# Mutating a nanobody against the strand edge of TsaE

A methionine sits midway along a β-strand near the C-terminus of the target, where the starting nanobody meets both its backbone and its side chain. The target is TsaE from Actinomycetota, a protein of tRNA threonylcarbamoyladenosine biosynthesis. All structures and binding outcomes here are computed predictions, and none comes from an experiment.

Target sequence: MHELGLRLGSLLIAGDVLSLNGPLGAGKTTLTRGIGEGVMAEGNVSSPTFLIARTHSTKSGIPFHHIDAYRLSSAAELDDLDIDYAGSISVIEWGSGFAEGLSESLLEINIERDLETDLRTMSITGLGRFSNPAQFLGETK

Starting nanobody: QVQLQESGGGLVQAGGSLRLSCAASGSNIGKYVVTWYRQAPGKQREWVATMFNATLIAYASSVEGRFTLSRDNAKNTVYLQMNSLKPEDTAVYYCNLGRGLNSYWGQGTQVTVSS

Predicted complex (target, then binder):
């Protein structure tokens, strides 16, 4: 999970939005930590929890937003954060229903975990830059 | 030198099932990220599913719940079980093995789903 996040984060650019969905313990925050490392985010990448969102500087100068939409009741509450998605890289935990239309480039990942086998299964939809998701998942040229 | 061979394609009626195989030789398939793609006539190649390892698998949302990846280490083979097939699943299916900068492709296997 973390290694996948590291690879994915290293390929992101301004305007990219990722929506991570799945039950508690599925691996959303572990994936987000890997992504944060891959974009070279400064500071500790951890769940924003009560703050809803946390913004990190990166070495490239592109802001990295880590958003937890679990407790949001509407897209209007997300809008109140006043985030410049076009100029930023954004990861939204629990982003289904919130992340749509924030940018042209959306990668939506839904994670399920089999508690008996510990198998994690991801269902993936990509828009814009992510229309061929395999390029971001581990495909080598 | 790693080589791979795809098999298991064919003609099937809608609602039917097929199991595709991606058999590797020259190396242990468990070392690789295994990816299935498909390409219908006149369309771009489409990502279908990826097995990163024994505990992490990703599917395109269009096939999730219908297609299942599995691996048999003794046979050095990855399987794509395709259930509830639809005419839109008609394509040539390709297997890819990736590790670091190395990438290996099969020649493809035809799947045709009639209505």
């Amino acid at each position: 999970m973390h290694e996948l996040g590291l690879r994915l984060g290293s390929l992101l650019i301004a305007g990219d939005v990722l929506s991570l969905n799945g039950p508690l313990g599925a691996g959303k925050t572990t994936l987000t930590r890997g992504i944060g490392e891959g974009v070279m985010a400064e500071g500790n990448v951890s769940s924003p929890t009560f703050l809803i969102a946390r913004t990190h500087s990166t070495k490239s100068g592109i802001p990295f937003h880590h958003i937890d939409a679990y407790r949001l009741s509407s897209a209007a509450e997300l809008d109140d954060l006043d985030i410049d998605y076009a100029g930023s890289i954004s990861v939204i935990e629990w982003g289904s229903g919130f992340a749509e239309g924030l940018s042209e480039s959306l990668l939506e990942i839904n994670i399920e975990r089999d508690l008996e086998t510990d198998l994690r299964t991801m269902s993936i939809t990509g828009l814009g830059r992510f229309s061929n998701p395999a390029q971001f998942l581990g495909e080598t040229k | 030198q790693v080589q791979l061979q795809e098999s298991g394609g064919g003609l099937v009626q809608a609602g039917g099932s097929l199991r595709l195989s991606c058999a590797a030789s020259g190396s242990n398939i468990g070392k690789y990220v295994v990816t299935w793609y498909r390409q219908a006539p006149g369309k771009q190649r489409e990502w279908v599913a990826t097995m990163f390892n024994a505990t992490l698998i990703a599917y395109a949302s269009s096939v999730e719940g219908r297609f299942t990846l599995s691996r048999d280490n003794a046979k050095n083979t990855v399987y794509l079980q395709m259930n509830s097939l639809k005419p839109e699943d008609t394509a040539v299916y390709y297997c890819n093995l990736g590790r670091g900068l190395n990438s290996y492709w099969g020649q493809g296997t035809q799947v045709t789903v009639s209505s």

Numbering runs sequentially along each chain, with no antibody scheme. That methionine is the target's Met122. The binder's Thr55, Ile57 and Tyr59 in CDR2, plus framework Ser61, form backbone hydrogen bonds with the target's Arg120, Met122 and Ile124. Beside this strand, the target's helical Leu4, Pro133, Ala134 and Leu137 offer a hydrophobic surface to the binder's Trp47 and Phe52. CDR3 lies by the target's tail, Gly138 to Lys141.

Each mutant is compared with the working design, meaning the best so far, initially the starting nanobody.

## G98E and N102G

Predicted binding is reduced with G98E and N102G in CDR3. The binder's Gly98 has no steady contact, and Glu98 only grazes the target's Glu139. Gly102 loses the backbone hydrogen bond that Asn102 makes to the target's Thr140, and the binder's Tyr37 loses its bond to Glu139. Crowding or charge repulsion near Glu139 could contribute, though the two mutations cannot be separated.

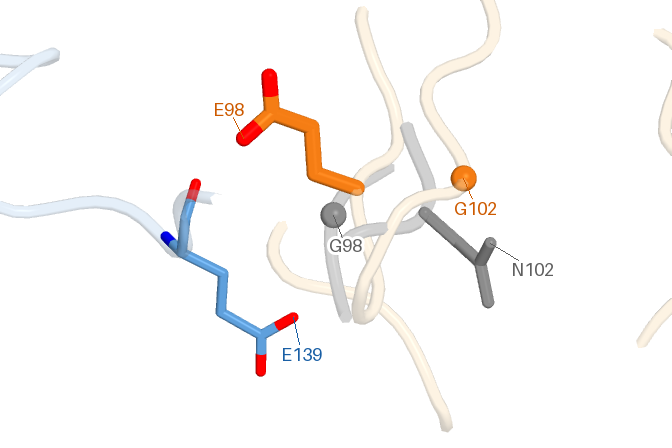
G98E and N102G near the target's Glu139, with old side chains gray, new ones orange and target residues blue. Here and below, any dashes link polar atoms that lie close in one sampled model; only those that persist from model to model count as bonds in the text.

## T55S and A58V

Combining T55S and A58V in CDR2 greatly reduces predicted binding. In the working design, Thr55 bonds backbone to backbone with the target's Arg120, and Ala58 rests against Met122. The mutant has no reliable docked structure. Valine may be too bulky so close to the paired strands, but this pair alone cannot establish that.

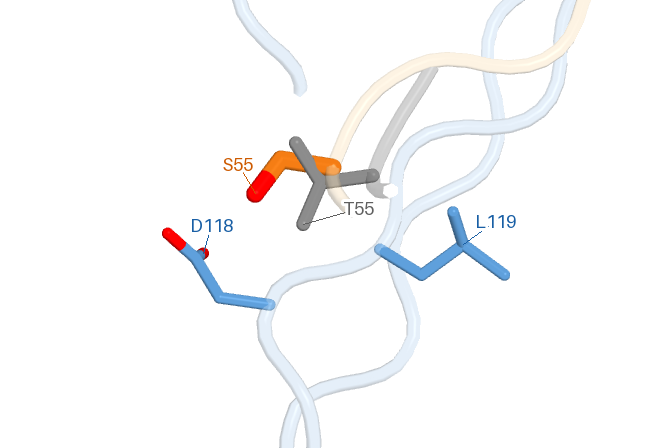
T55S beside the target's Asp118 and Leu119.

## F52L and L101I

With F52L in CDR2 and L101I in CDR3, predicted binding is improved. Phe52 contacts the target's Leu4, Met122 and Leu137, while Leu52 keeps only Leu137. Residue 101 brushes the target's Thr140 both before and after. The contacts do not explain the gain, although a smaller hydrophobic side chain might fit more comfortably than the ring. Both mutations enter the working design.

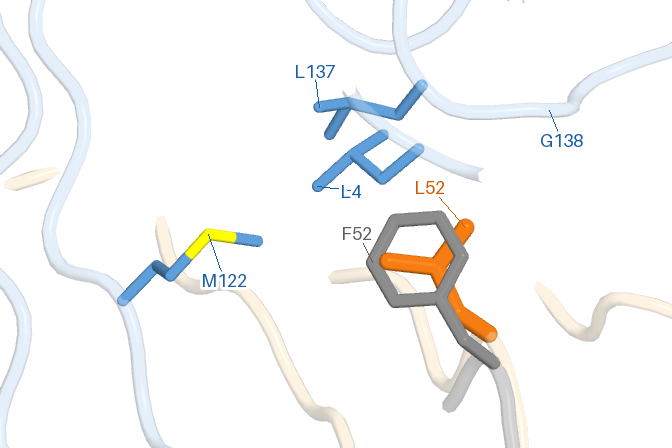
F52L with the target's Leu4, Met122, Leu137 and Gly138.

## T50Q and R99Y

T50Q in CDR2 and R99Y in CDR3 together reduce predicted binding. Thr50 lightly touches the target's Ala134 and Leu137, whereas Gln50 packs against Ala134. Tyr99 just reaches the target's Thr140, where Arg99 has no steady contact. Meanwhile the binder's Trp47 loses Leu137, so the longer, polar glutamine may be disturbing the neighbouring hydrophobic packing.

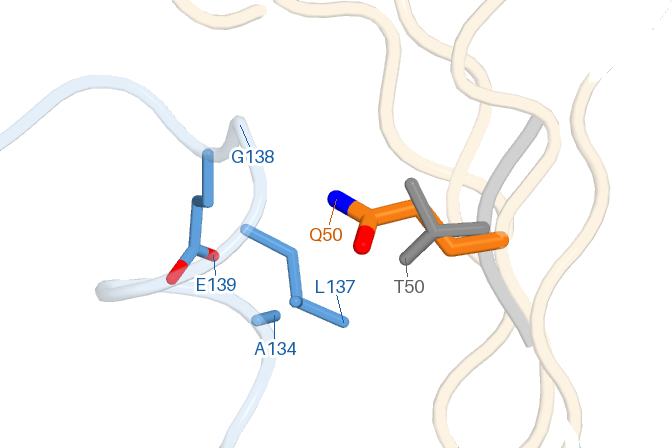
T50Q with the target's Ala134, Leu137, Gly138 and Glu139.

## L52Q and L56S

The CDR2 pair L52Q and L56S gives a large reduction in predicted binding. Leu52 normally lies against the target's Leu137, and Leu56 against Met1, Arg120 and Met122. With both made polar, the nanobody cannot be placed with confidence. A likely reason is that glutamine and serine cover a greasy surface poorly and cost more to strip of water.

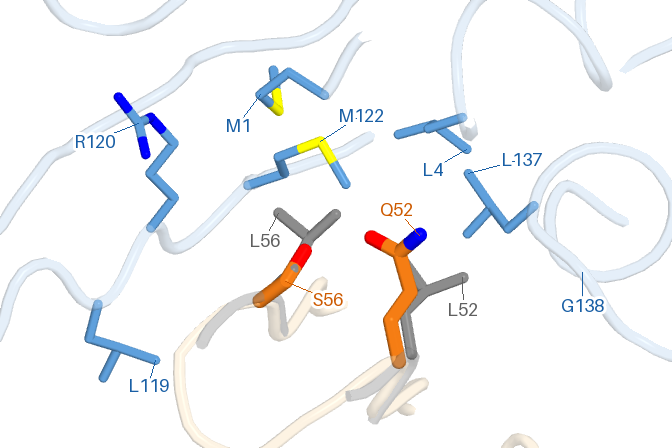
L52Q and L56S laid onto the working design's pose, near the target's Met1, Leu4, Arg120, Met122 and Leu137.

## T55S and G100R

Predicted binding is essentially unchanged by T55S with G100R. Ser55 keeps the backbone bond to the target's Arg120. In CDR3, Gly100 skims the target's Thr140, while Arg100 makes a backbone hydrogen bond to Glu139, with no net benefit. Since serine is tolerated here, A58V becomes the likelier cause of the earlier loss with T55S. The working design stays as it is.

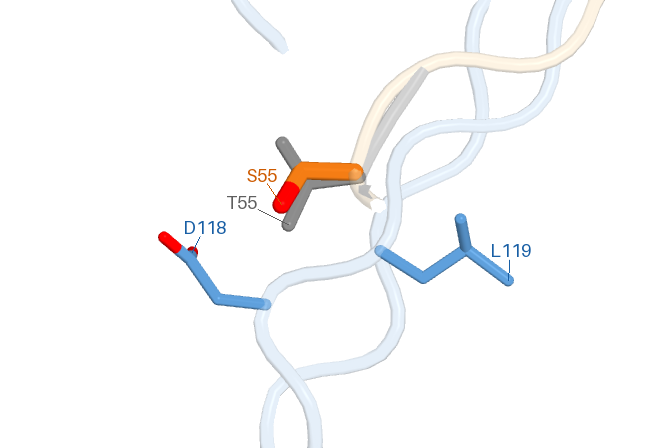
T55S next to the target's Asp118 and Leu119.

## G30D and T55D

G30D and T55D leave predicted binding about the same. Position 30, in CDR1, has no steady target contact as either residue. Asp55 retains the bond to the target's Arg120, even with the acidic Asp118 nearby. That bond uses main-chain atoms, which probably explains why the side chain can vary.

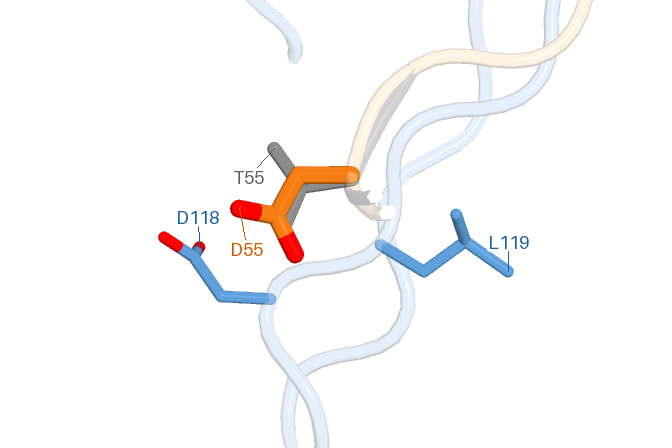
T55D alongside the target's Asp118 and Leu119.

## L52T and S103Y

For L52T with S103Y, predicted binding is sharply reduced. Thr52 hardly reaches the target's Leu137, which Leu52 packs against, and the binder's Leu56 loses Met1. In CDR3, Tyr103 gains contact with the target's Lys141, where Ser103 has no steady partner. Threonine is plausibly too short and polar for the hydrophobic patch, and the new tail contact does not rescue the mutant.

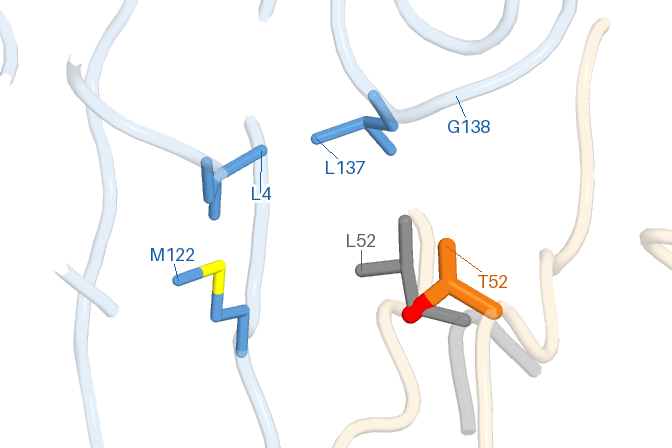
L52T with the target's Leu4, Met122, Leu137 and Gly138.

## L56V and G100L

A large reduction in predicted binding follows L56V and G100L. Leu56 spans the target's Met1, Arg120 and Met122, but Val56 keeps only Met1. Leu100 loses the faint contact of Gly100 with the target's Thr140. Valine is still hydrophobic, so position 56 seems to need length as well, although G100L may share the blame.

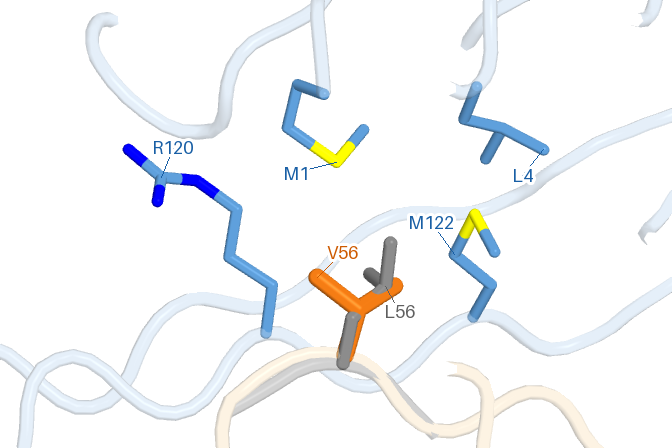
L56V with the target's Met1, Leu4, Arg120 and Met122.

## T55R and L56R

Introducing T55R and L56R reduces predicted binding severely. No dependable pose remains to preserve the Thr55 backbone bond to the target's Arg120, or the Leu56 packing against Met1, Arg120 and Met122. Arginine at 56 would bring charge onto the methionines and close to another arginine. That fits the other losses at 56, though Arg55 may also contribute.

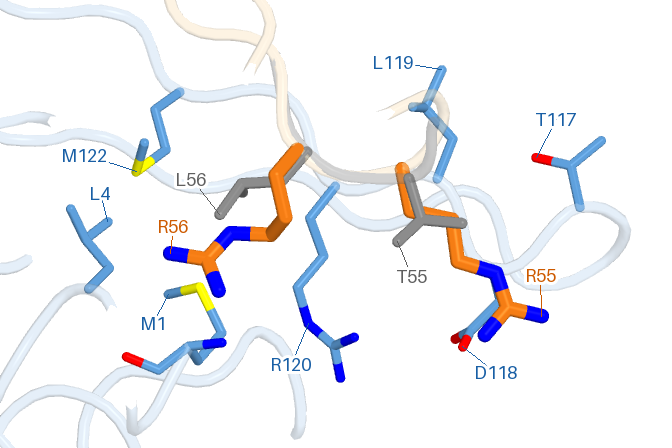
T55R and L56R laid onto the working design's pose, near the target's Met1, Asp118, Arg120 and Met122.

## T55I and S103N

T55I plus S103N leaves predicted binding effectively unchanged. Ile55 makes the same backbone bond to the target's Arg120 as threonine. Asn103 brushes the target's Glu139 and Thr140, where serine has no steady contact. Position 55 has now accepted small polar, acidic and hydrophobic side chains, as expected of a residue working through its backbone.

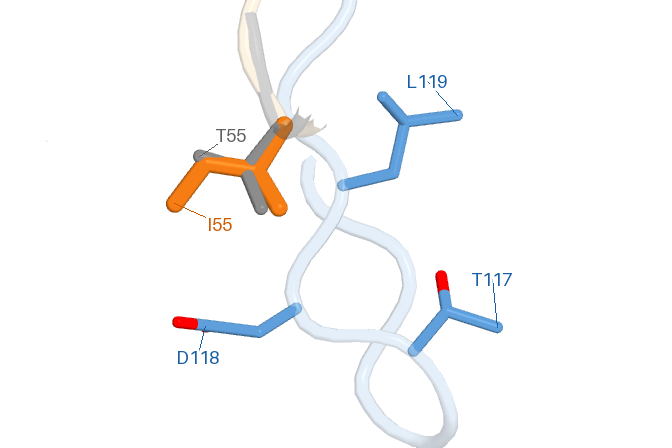
T55I near the target's Thr117, Asp118 and Leu119.

## I57M and N102Y

Predicted binding holds steady with I57M and N102Y. Like Ile57, Met57 packs against the target's Leu119 and bonds to the backbone of Arg120 and Met122. Asn102 has no steady contact in the current working design, and Tyr102 only grazes the target's Thr140. Flexible, nonpolar methionine appears to be an adequate substitute on the strand.

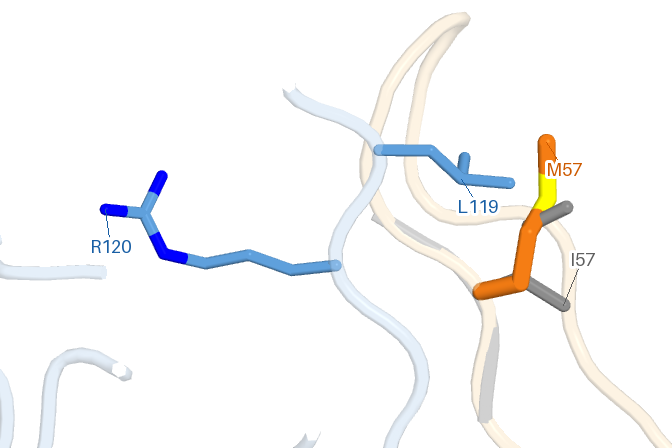
I57M with the target's Leu119 and Arg120.

## I101V and S103Y

The CDR3 mutations I101V and S103Y make no real difference to predicted binding. Val101 gives up the marginal contact of Ile101 with the target's Thr140, and neither serine nor tyrosine at 103 has a steady partner. Tolerance of Tyr103 here points to L52T as the more probable problem in the earlier pairing.

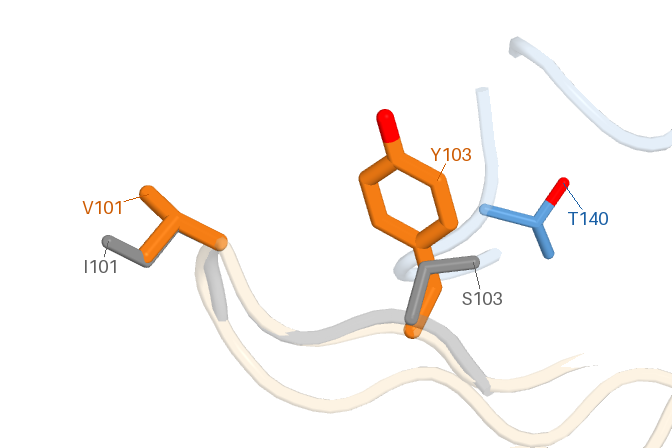
I101V and S103Y near the target's Thr140.

## I57V and A58V

With I57V and A58V, predicted binding is greatly reduced. Val57 keeps the backbone bonds to the target's Arg120 and Met122 but loses the packing of Ile57 against Leu119. Val58 touches the target's Ile124 and Leu137 as well as Met122, the sole partner of Ala58. Both mutants carrying A58V fare badly, so these extra contacts may represent crowding. The shorter side chain at 57 could add to the loss.

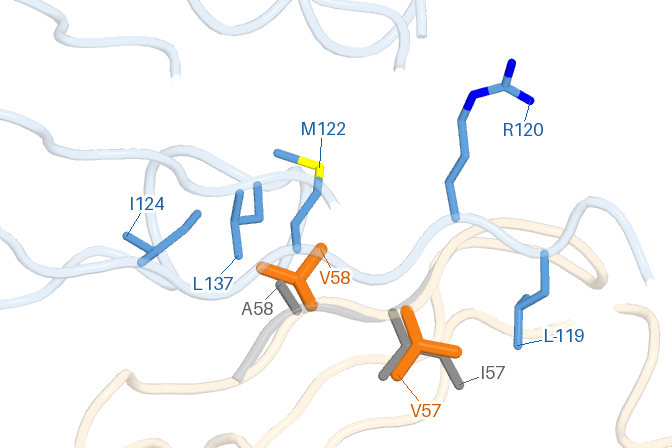
I57V and A58V with the target's Leu119, Arg120, Met122, Ile124 and Leu137.

## L52I and I57L

Swapping isomers through L52I and I57L improves predicted binding. Ile52 keeps the contact of Leu52 with the target's Leu137 and adds Leu4. Leu57 preserves the Leu119 packing and the backbone bonds to Arg120 and Met122, while the binder's Leu56 loses Met1. Size and hydrophobicity are conserved, so a better shape match is the likely explanation, though neither mutation is tested alone. Both join the working design.

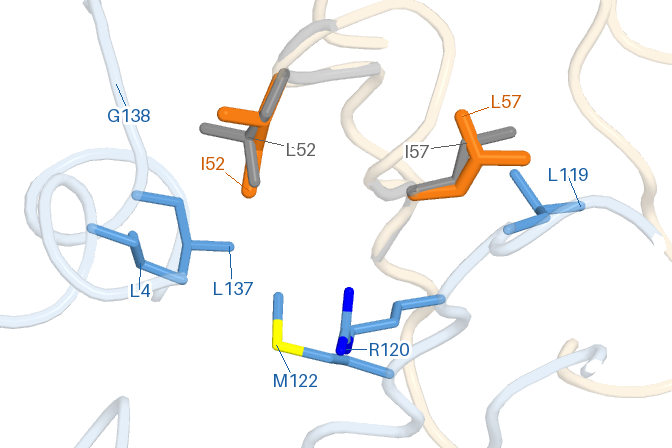
L52I and I57L with the target's Leu4, Leu119, Arg120, Met122 and Leu137.

## T50V and G98N

Predicted binding is strongly reduced by T50V with G98N. The light contact at position 50 shifts from the target's Ala134 to Leu137, and Asn98 presses against Glu139, where glycine has no steady contact. The binder's Ile52 loses Leu137, while Leu56 regains Met1. Both replacements of Gly98 accompany losses, and asparagine is neutral, so limited room is a better shared explanation than charge. T50V could also be unsettling the packing around Leu137.

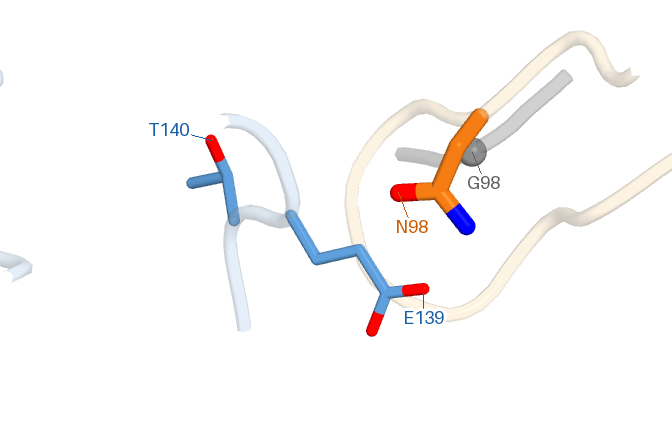
G98N near the target's Glu139 and Thr140.

## T35R and L57F

T35R in CDR1 and L57F in CDR2 bring a large reduction in predicted binding. Thr35 only just touches the target's Ala134, while Leu57 packs against Leu119 and bonds to Arg120 and Met122. The mutant yields no trustworthy pose. Arginine may not fit against the helix, or the rigid ring may disturb strand pairing, and either could be responsible.

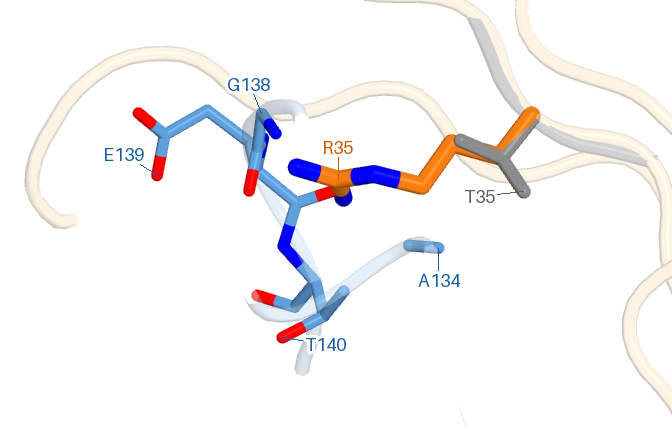
T35R laid onto the working design's pose, near the target's Ala134, Gly138, Glu139 and Thr140.

## The resulting design

The best design overall is the L52I and I57L mutant, which differs from the start by F52I, I57L and L101I. Its predicted binding is improved over the starting nanobody, and its interface is modelled with confidence.

Final nanobody: QVQLQESGGGLVQAGGSLRLSCAASGSNIGKYVVTWYRQAPGKQREWVATMINATLLAYASSVEGRFTLSRDNAKNTVYLQMNSLKPEDTAVYYCNLGRGINSYWGQGTQVTVSS

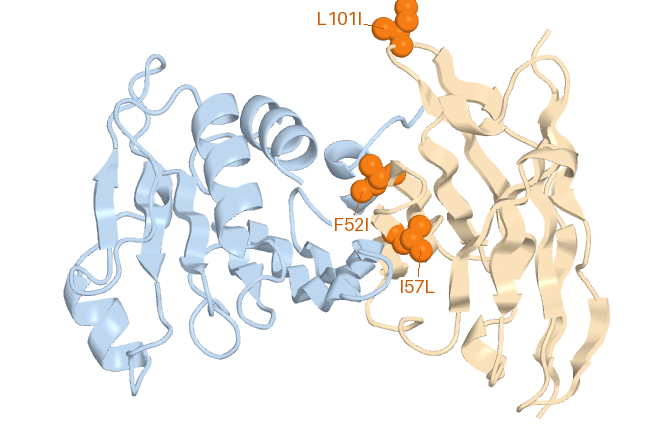
The final complex, with the target pale blue, the binder pale orange and side chains that differ from the start as orange spheres.

## What this target wants from a binder

The predictions favor a binder that pairs with the target's strand from Arg120 to Ile124, using the backbone of positions 55, 57, 59 and 61, and covers the hydrophobic surface beside it. Trp47 lies against the target's Ile124, Pro133, Ala134 and Leu137. Tyr59, Ser61 and Glu64 meet the target's Thr121, Thr125 and Ser123, respectively. These four binder residues are never mutated, so their importance is inferred from contacts alone.

Medium-sized aliphatic side chains are favored in CDR2. The best combination has isoleucine at 52 against the target's Leu4 and Leu137, leucine at 56 reaching Leu4, Arg120 and Met122, and leucine at 57 against Leu119, where isoleucine and methionine are also tolerated. Position 58 appears to need the small size of alanine. Position 55 accepts several chemistries while its backbone bond survives, and positions 101 to 103 seem fairly permissive.

The predictions disfavor polar residues at 52, shorter or charged ones at 56, and valine at 58. Valine or phenylalanine at 57 and replacements of Thr35, Thr50 or Gly98 also call for caution, though each is seen only alongside another mutation. Extra contacts with the target's tail bring no evident gain in predicted binding, and the more promising place to refine the fit is around Met122 and Leu137.